The target is a metal-dependent hydrolase from Ligilactobacillus, or possibly one domain of it. The site consists of largely hydrophobic strands, bordered by a stretch of helix and by loops bearing acidic and aromatic side chains.

Target sequence: MGDTEELAKKSGATIVTEMDMANDYAQKGFKVEGPNYGGTVHFDWGDVKIIPAWHTTANVPLGMATGLALTIEGKLIYIAGDTGLFSDMKLVGRKQQIDLAFLPIGDYYTMGPDDAAYAALLIDAKKVIPYHFNTFPPIKQDVNDFWKDVPENMKFTAEIDRPFEL

Starting minibinder, 69 residues: MTVAEWLRSAADGPLRVLVQLDELPPIVIPDGDEEIVIPRLEITPYTPRGDVIRIYDESLPIRRPRPHQ

Co-folded model of the target and the binder:
């Protein structure tokens, strides 16, 4: 969040986040758009929709965890955030197939590999990227426990600093 | 292909997006004798028109003892 504030201040960019956090940024003088869950902000370049994430924030000083659905150049990118499996994930792609989805697989605090593989099928994304795992002991995972249950056509290995095209 | 090469070549055809992932330093919030550590990922979708969009994704906060000396 600190880096986001510094960048937005320098560039005059608009911060898009859920309503409560956006109100906090607005009080600090930033340009904001703060829809609530299910709400969409329309820009000239595309759309940003706030998606629910099934995760608590009880011990974090900042607002609720969210996912995002970004539409840009006709592509739909779903960033699930920290979340458990929930059936309404299916609704993200109801109007347009998801081109790329980021799904947590860390287990314990989020979906584990089995639940995340089911989420990949549920949302029917063209490509999926597992994340939010192996950063500390309770969320260590063998990523192949996820991949083994994901259809081959959805598998995509993304690497830091190696850009890829949709 | 680098982002710079992609931008210079101009994407052929409509509806093209280049995605780059960058790991950022975690956010560290002191809390008494503990600290809250939040890992971060920057997701950048690039467009042929040069739109500037950056997505900051924060992973699970980790509560741990503050480092000694």

All structures and binding effects here are computed, not measured. Each mutant is compared with the parent sequence, the best design up to that point, and every swap is in the binder.

## Mutant 1: Leu41Ile + Asp51Glu

Strand residue Leu41 rests against target Tyr131, while loop residue Asp51 has no lasting contact. The mutant ranks far lower and is dropped. No reliable bound arrangement emerges, so neither swap can be singled out.

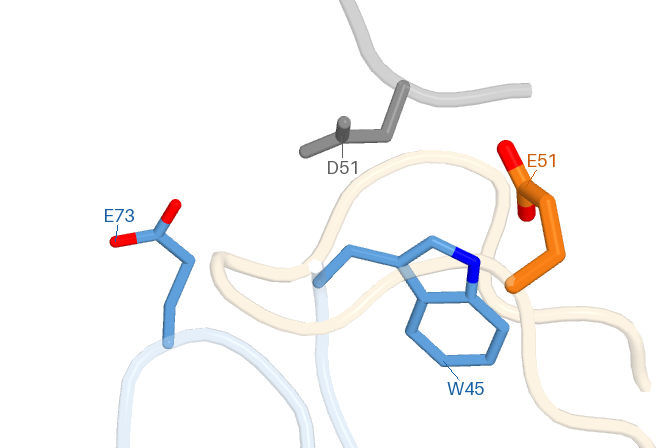
Asp51Glu overlaid on the parent's pose, with the old side chain gray, the new one orange, and target Trp45 and Glu73 blue. Dashes in these pictures mark polar contacts in a single prediction; a bond that most other predictions lack is treated as absent in the text.

## Mutant 2: Asp22Arg

Asp22, in the binder's first strand, sits close to another negative charge, target Asp161. Predicted binding is improved, and the swap is kept. Arg22 forms a salt bridge with that aspartate; the gain may come from the new attraction or simply from ending the repulsion.

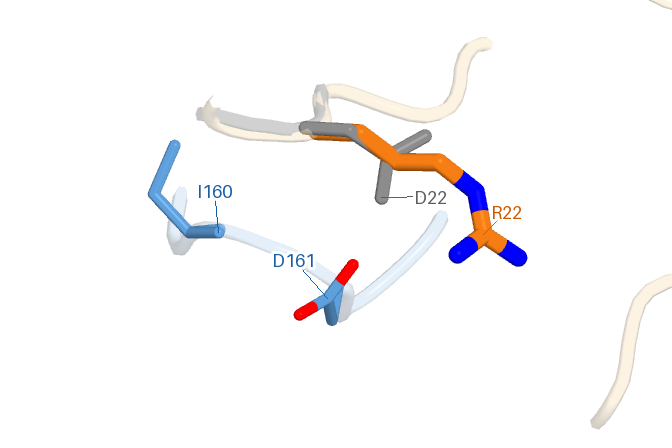
Asp22Arg beside target Ile160 and Asp161.

## Mutant 3: Val19Ile + Leu60Pro

Strand residue Val19 pairs its backbone with target Phe164 and touches both Phe164 and Leu166. Loop residue Leu60 lies against target Tyr109 and Phe136. The mutant ranks higher, and both swaps carry forward. Ile19 retains only the Phe164 interactions, while Pro60 meets target Asp82, Tyr109 and His132. Proline may stiffen the loop usefully, but the two effects cannot be separated.

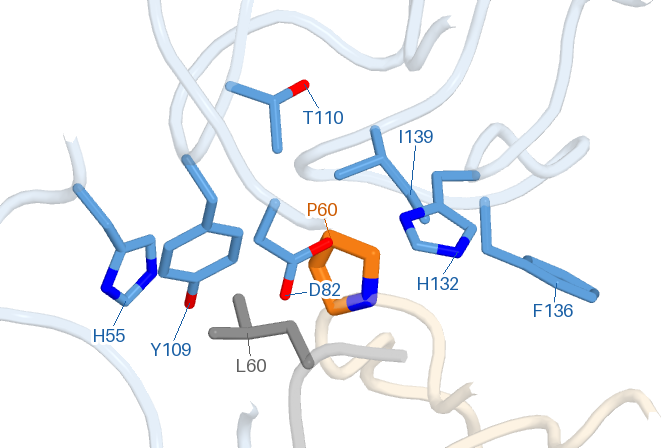
Leu60Pro among target Asp82, Tyr109, His132 and Phe136.

## Mutant 4: Trp6Phe + Asp57Val

Helix residue Trp6 hydrogen-bonds to target Glu165, and strand residue Asp57 to target Tyr131 and His132. Predicted affinity decreases sharply, so the parent sequence stays. The binder shifts, leaving Phe6 without a steady partner and Val57 against target Ile72 and Lys75. Neither new side chain can hydrogen-bond, and either loss could contribute.

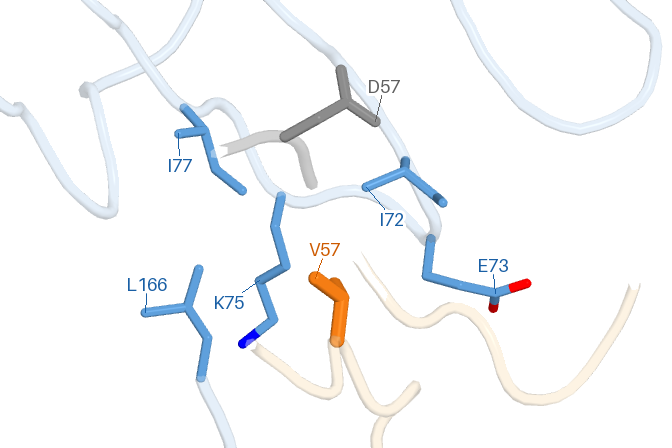
Asp57Val near target Ile72 and Lys75, with the old binder overlaid on the new pose.

## Mutant 5: Ile43Leu

Strand residue Ile43 nestles against target Ile79 and Phe102. This mutant scores below the parent sequence and is set aside. Leu43 reaches the same partners, so its contacts leave the drop unexplained; isoleucine's branching near the backbone may suit the strand better.

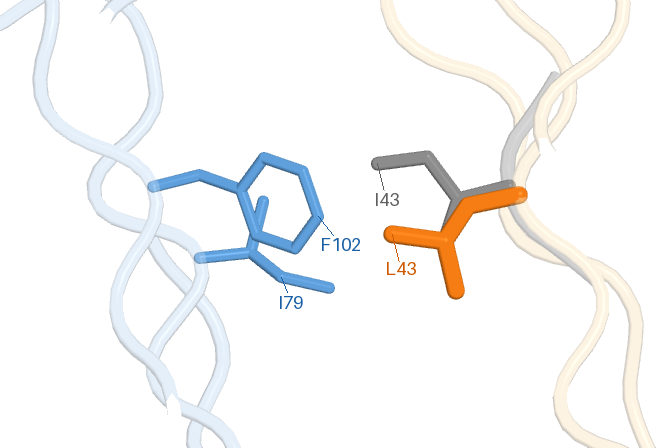
Ile43Leu against target Ile79 and Phe102.

## Mutant 6: Asp57Ile

Asp57 leans on target Tyr131 and hydrogen-bonds to it and to His132. Predicted binding is reduced, and the swap is dropped. Ile57 touches target Ile79 and Tyr131, but nonpolar contact apparently cannot replace the hydrogen bonds.

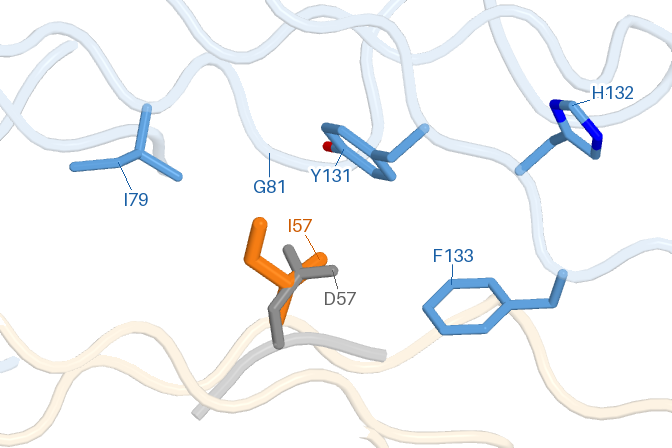
Asp57Ile with target Ile79, Tyr131 and His132.

## Mutant 7: Glu58Leu

Strand residue Glu58 makes a backbone hydrogen bond to target His132. Predicted binding is essentially unchanged, and Glu58 stays. Leu58 only grazes target Asp82 and His132, suggesting that the side chain here contributes little.

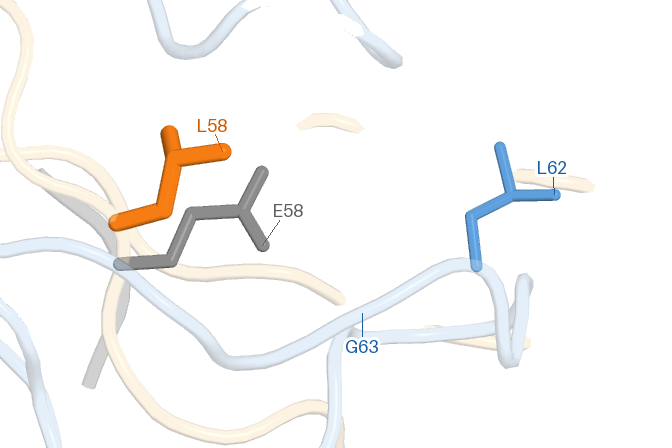
Glu58Leu with target Leu62 and Gly63.

## Mutant 8: Arg22Val

In the current parent's model, Arg22 only brushes target Ile160 and Asp161. The mutant ranks about level, so Arg22 remains. Val22 makes equally faint contact. Since a neutral residue serves as well, the earlier gain probably came from removing the negative charge.

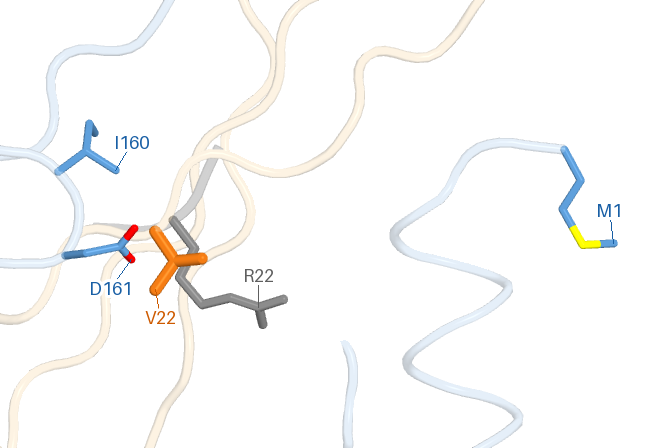
Arg22Val near target Ile160 and Asp161.

## Mutant 9: Asp57Phe

An aromatic ring replaces the carboxylate that bonds to target Tyr131 and His132. The mutant ranks lower and is not kept. Phe57 lies against target Gly81 and Tyr131 without those hydrogen bonds, likely the same shortcoming as with isoleucine.

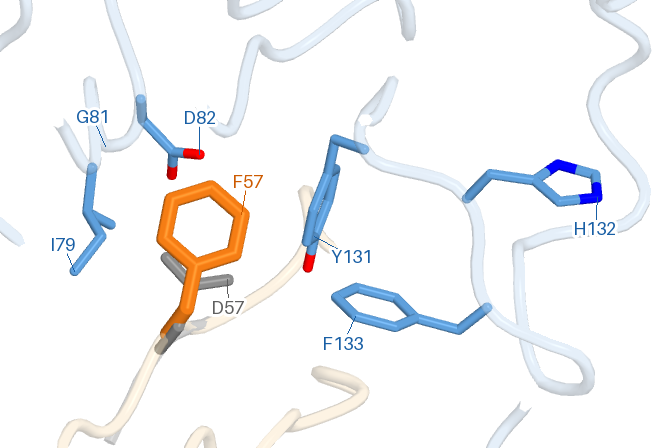
Asp57Phe with target Gly81, Tyr131 and His132.

## Mutant 10: Ile19Arg

Ile19 holds target Phe164 through both backbone pairing and side-chain contact. Predicted binding is greatly reduced, and the swap is discarded. The binder can no longer be placed with confidence, plausibly because a long, charged side chain is costly in this hydrophobic patch.

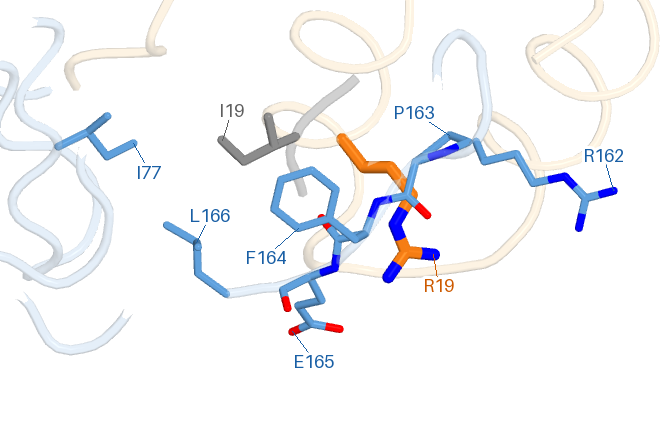
Ile19Arg overlaid on the parent's pose, near target Ile77, Phe164 and Leu166.

## Mutant 11: Leu15Pro

Loop residue Leu15 touches target Glu73 and makes a backbone hydrogen bond to it. Predicted affinity increases, and the swap joins the parent sequence. Pro15 keeps the contact but loses the bond. The contacts do not explain the gain, though proline may hold the loop in its bound shape.

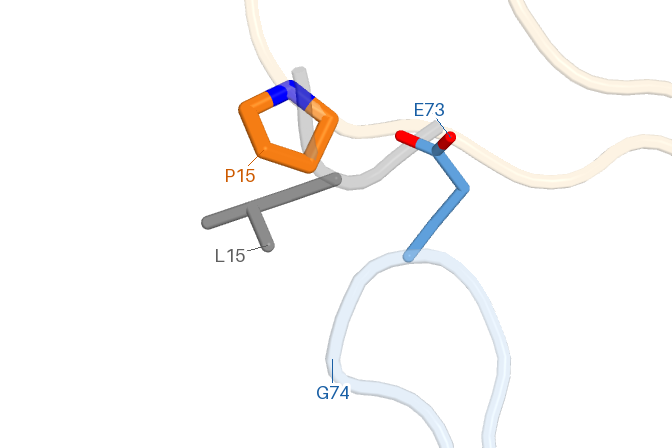
Leu15Pro beside target Glu73 and Gly74.

## Mutant 12: Ile19Phe

Ile19, paired with target Phe164, gives way to a larger hydrophobic residue. The result scores below the parent sequence, which stands. Phe19 keeps the pairing and also reaches target Ile77 and Leu166, but contacts elsewhere disappear, including binder Val17 with target Lys75. The ring may nudge its neighbours out of place.

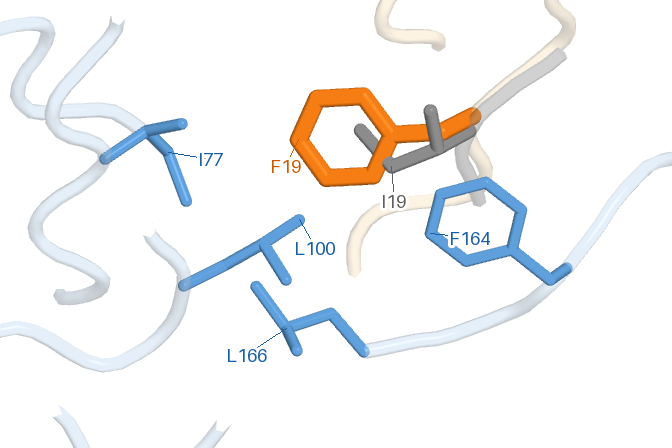
Ile19Phe among target Ile77, Leu100, Phe164 and Leu166.

## Mutant 13: Leu41Trp

Leu41 now makes only glancing contact with target Tyr131 and Ile160. The mutant ranks much lower and is dropped. Trp41 settles on target Ile160, while binder Pro60 and Pro61 lose target Ile139 and Tyr109, respectively. Its bulk may disturb how the binder seats.

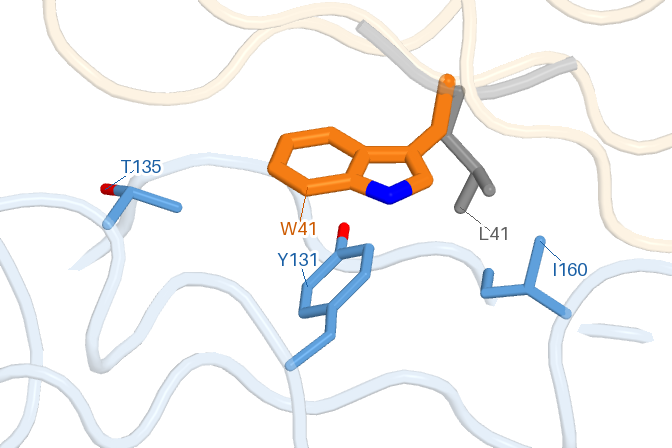
Leu41Trp with target Tyr131, Thr135 and Ile160.

## Mutant 14: Asp57Glu + Arg64Gly

Asp57 bonds to target Tyr131 and His132, and strand residue Arg64 lies on target Phe136. Predicted binding is about unchanged, and neither swap is kept. Glu57 retains the bond to Tyr131 and touches target Ile79 and His132, while Gly64 has no stable contact. Preserving the carboxylate probably helps, although the swaps could offset each other.

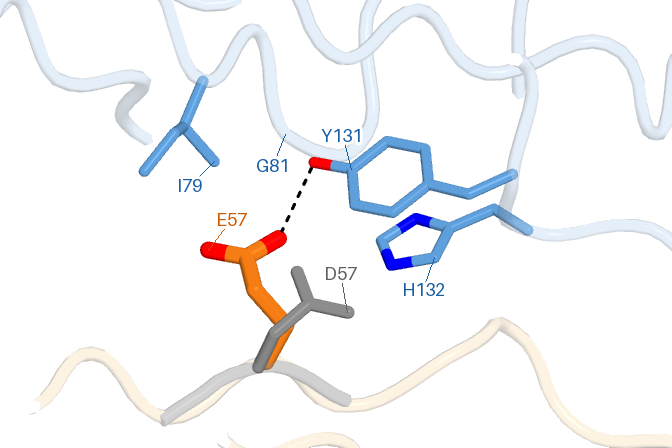
Asp57Glu with target Ile79, Tyr131 and His132.

## Mutant 15: Arg64Ala

This swap shortens the side chain resting on target Phe136. The mutant scores roughly level with the parent sequence, which is retained. Ala64 still touches the ring, so arginine's length and charge appear dispensable.

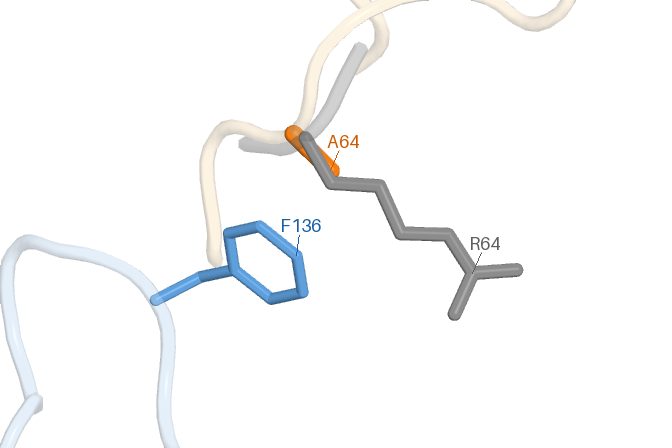
Arg64Ala beside target Phe136.

## Mutant 16: Tyr56Phe

Strand residue Tyr56 sits against Thr4 in the target's helix. Predicted affinity holds about steady, and Tyr56 stays. Phe56 makes the same contact, suggesting that the hydroxyl adds little.

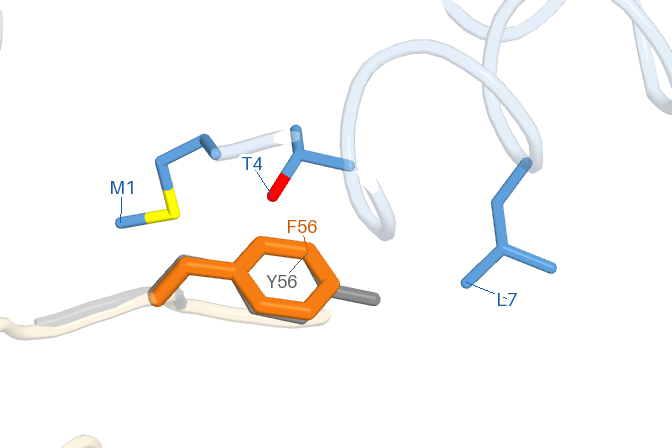
Tyr56Phe near target Met1, Thr4 and Leu7.

## Mutant 17: Ile19Thr

Ile19, against target Phe164, becomes a smaller, polar residue with similar branching. The mutant scores far below the parent sequence and is discarded. Thr19 preserves both the pairing and the contact, though binder Arg63 loses its backbone bond to target Pro137. Burying a hydroxyl among hydrophobic residues is a likely cost.

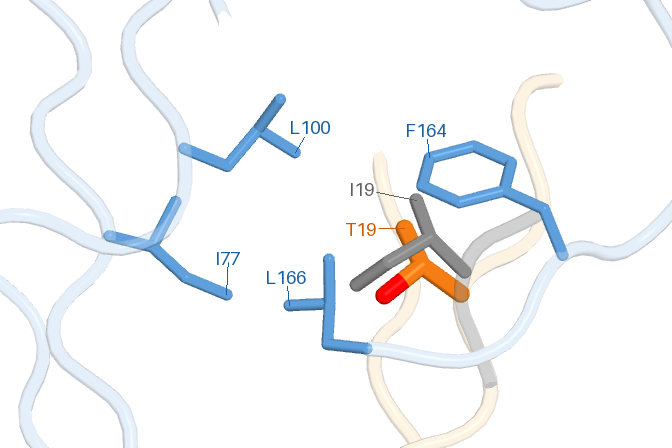
Ile19Thr among target Ile77, Leu100, Phe164 and Leu166.

## Mutant 18: Leu18Trp + Tyr56His

Strand residue Leu18 spans target Pro163, Phe164 and Glu165, and Tyr56 touches target Thr4. Predicted binding is reduced, so neither swap carries forward. Trp18 keeps the same partners, His56 has no steady contact, and binder Trp6 loses its hydrogen bond to target Glu165. Crowding by Trp18, the lost helix contact, or both may be responsible.

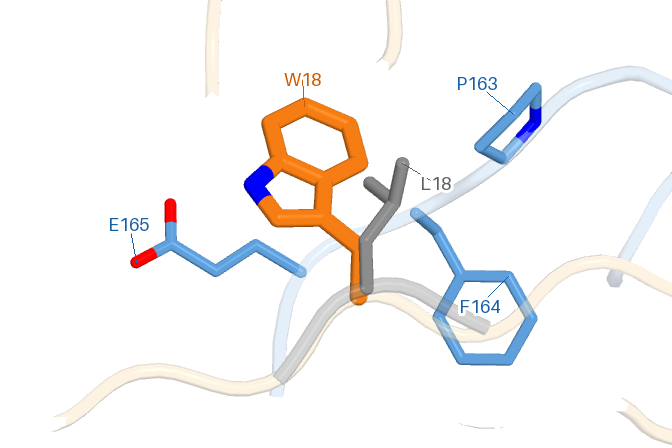
Leu18Trp over target Pro163, Phe164 and Glu165.

## The best design and what the target favors

The best design carries Leu15Pro + Val19Ile + Asp22Arg + Leu60Pro. It ranks far higher than the start, and its interface is predicted with confidence.

Final sequence: MTVAEWLRSAADGPPRVLIQLRELPPIVIPDGDEEIVIPRLEITPYTPRGDVIRIYDESPPIRRPRPHQ

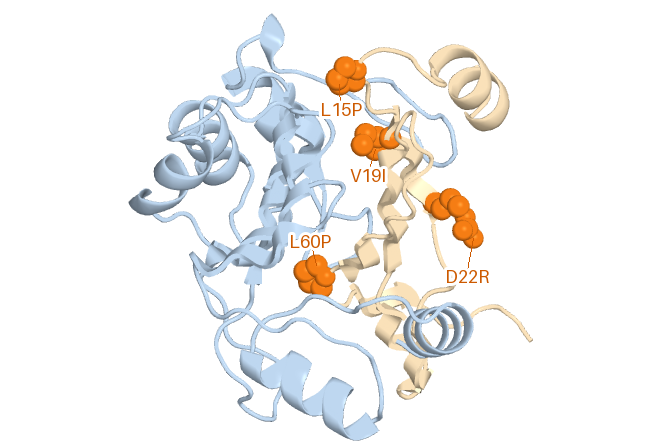
The final complex, with the target pale blue, the binder pale orange, and side chains that differ from the start as orange spheres.

The predictions favor a binder whose Val17, Ile19 and Leu21 pair their backbones with target Leu166, Phe164 and Asp161. Binder position 19 does best with a medium-sized aliphatic side chain: an aromatic ring ranks lower, and the polar and charged replacements far lower. Binder position 43 prefers isoleucine to leucine beside target Phe102, and position 57 favors a carboxylate that can hydrogen-bond to target Tyr131.

Around this core, the models favor proline at binder position 15 and, in combination with Ile19, at position 60. Binder position 22 can be positive or neutral, but is best not acidic beside target Asp161. Positions 58 and 64 of the binder tolerate the swaps tried, and position 56 accepts tyrosine or phenylalanine. The predictions argue against added bulk at binder position 41 and against trading the hydrogen bonds at position 57 for hydrophobic contact.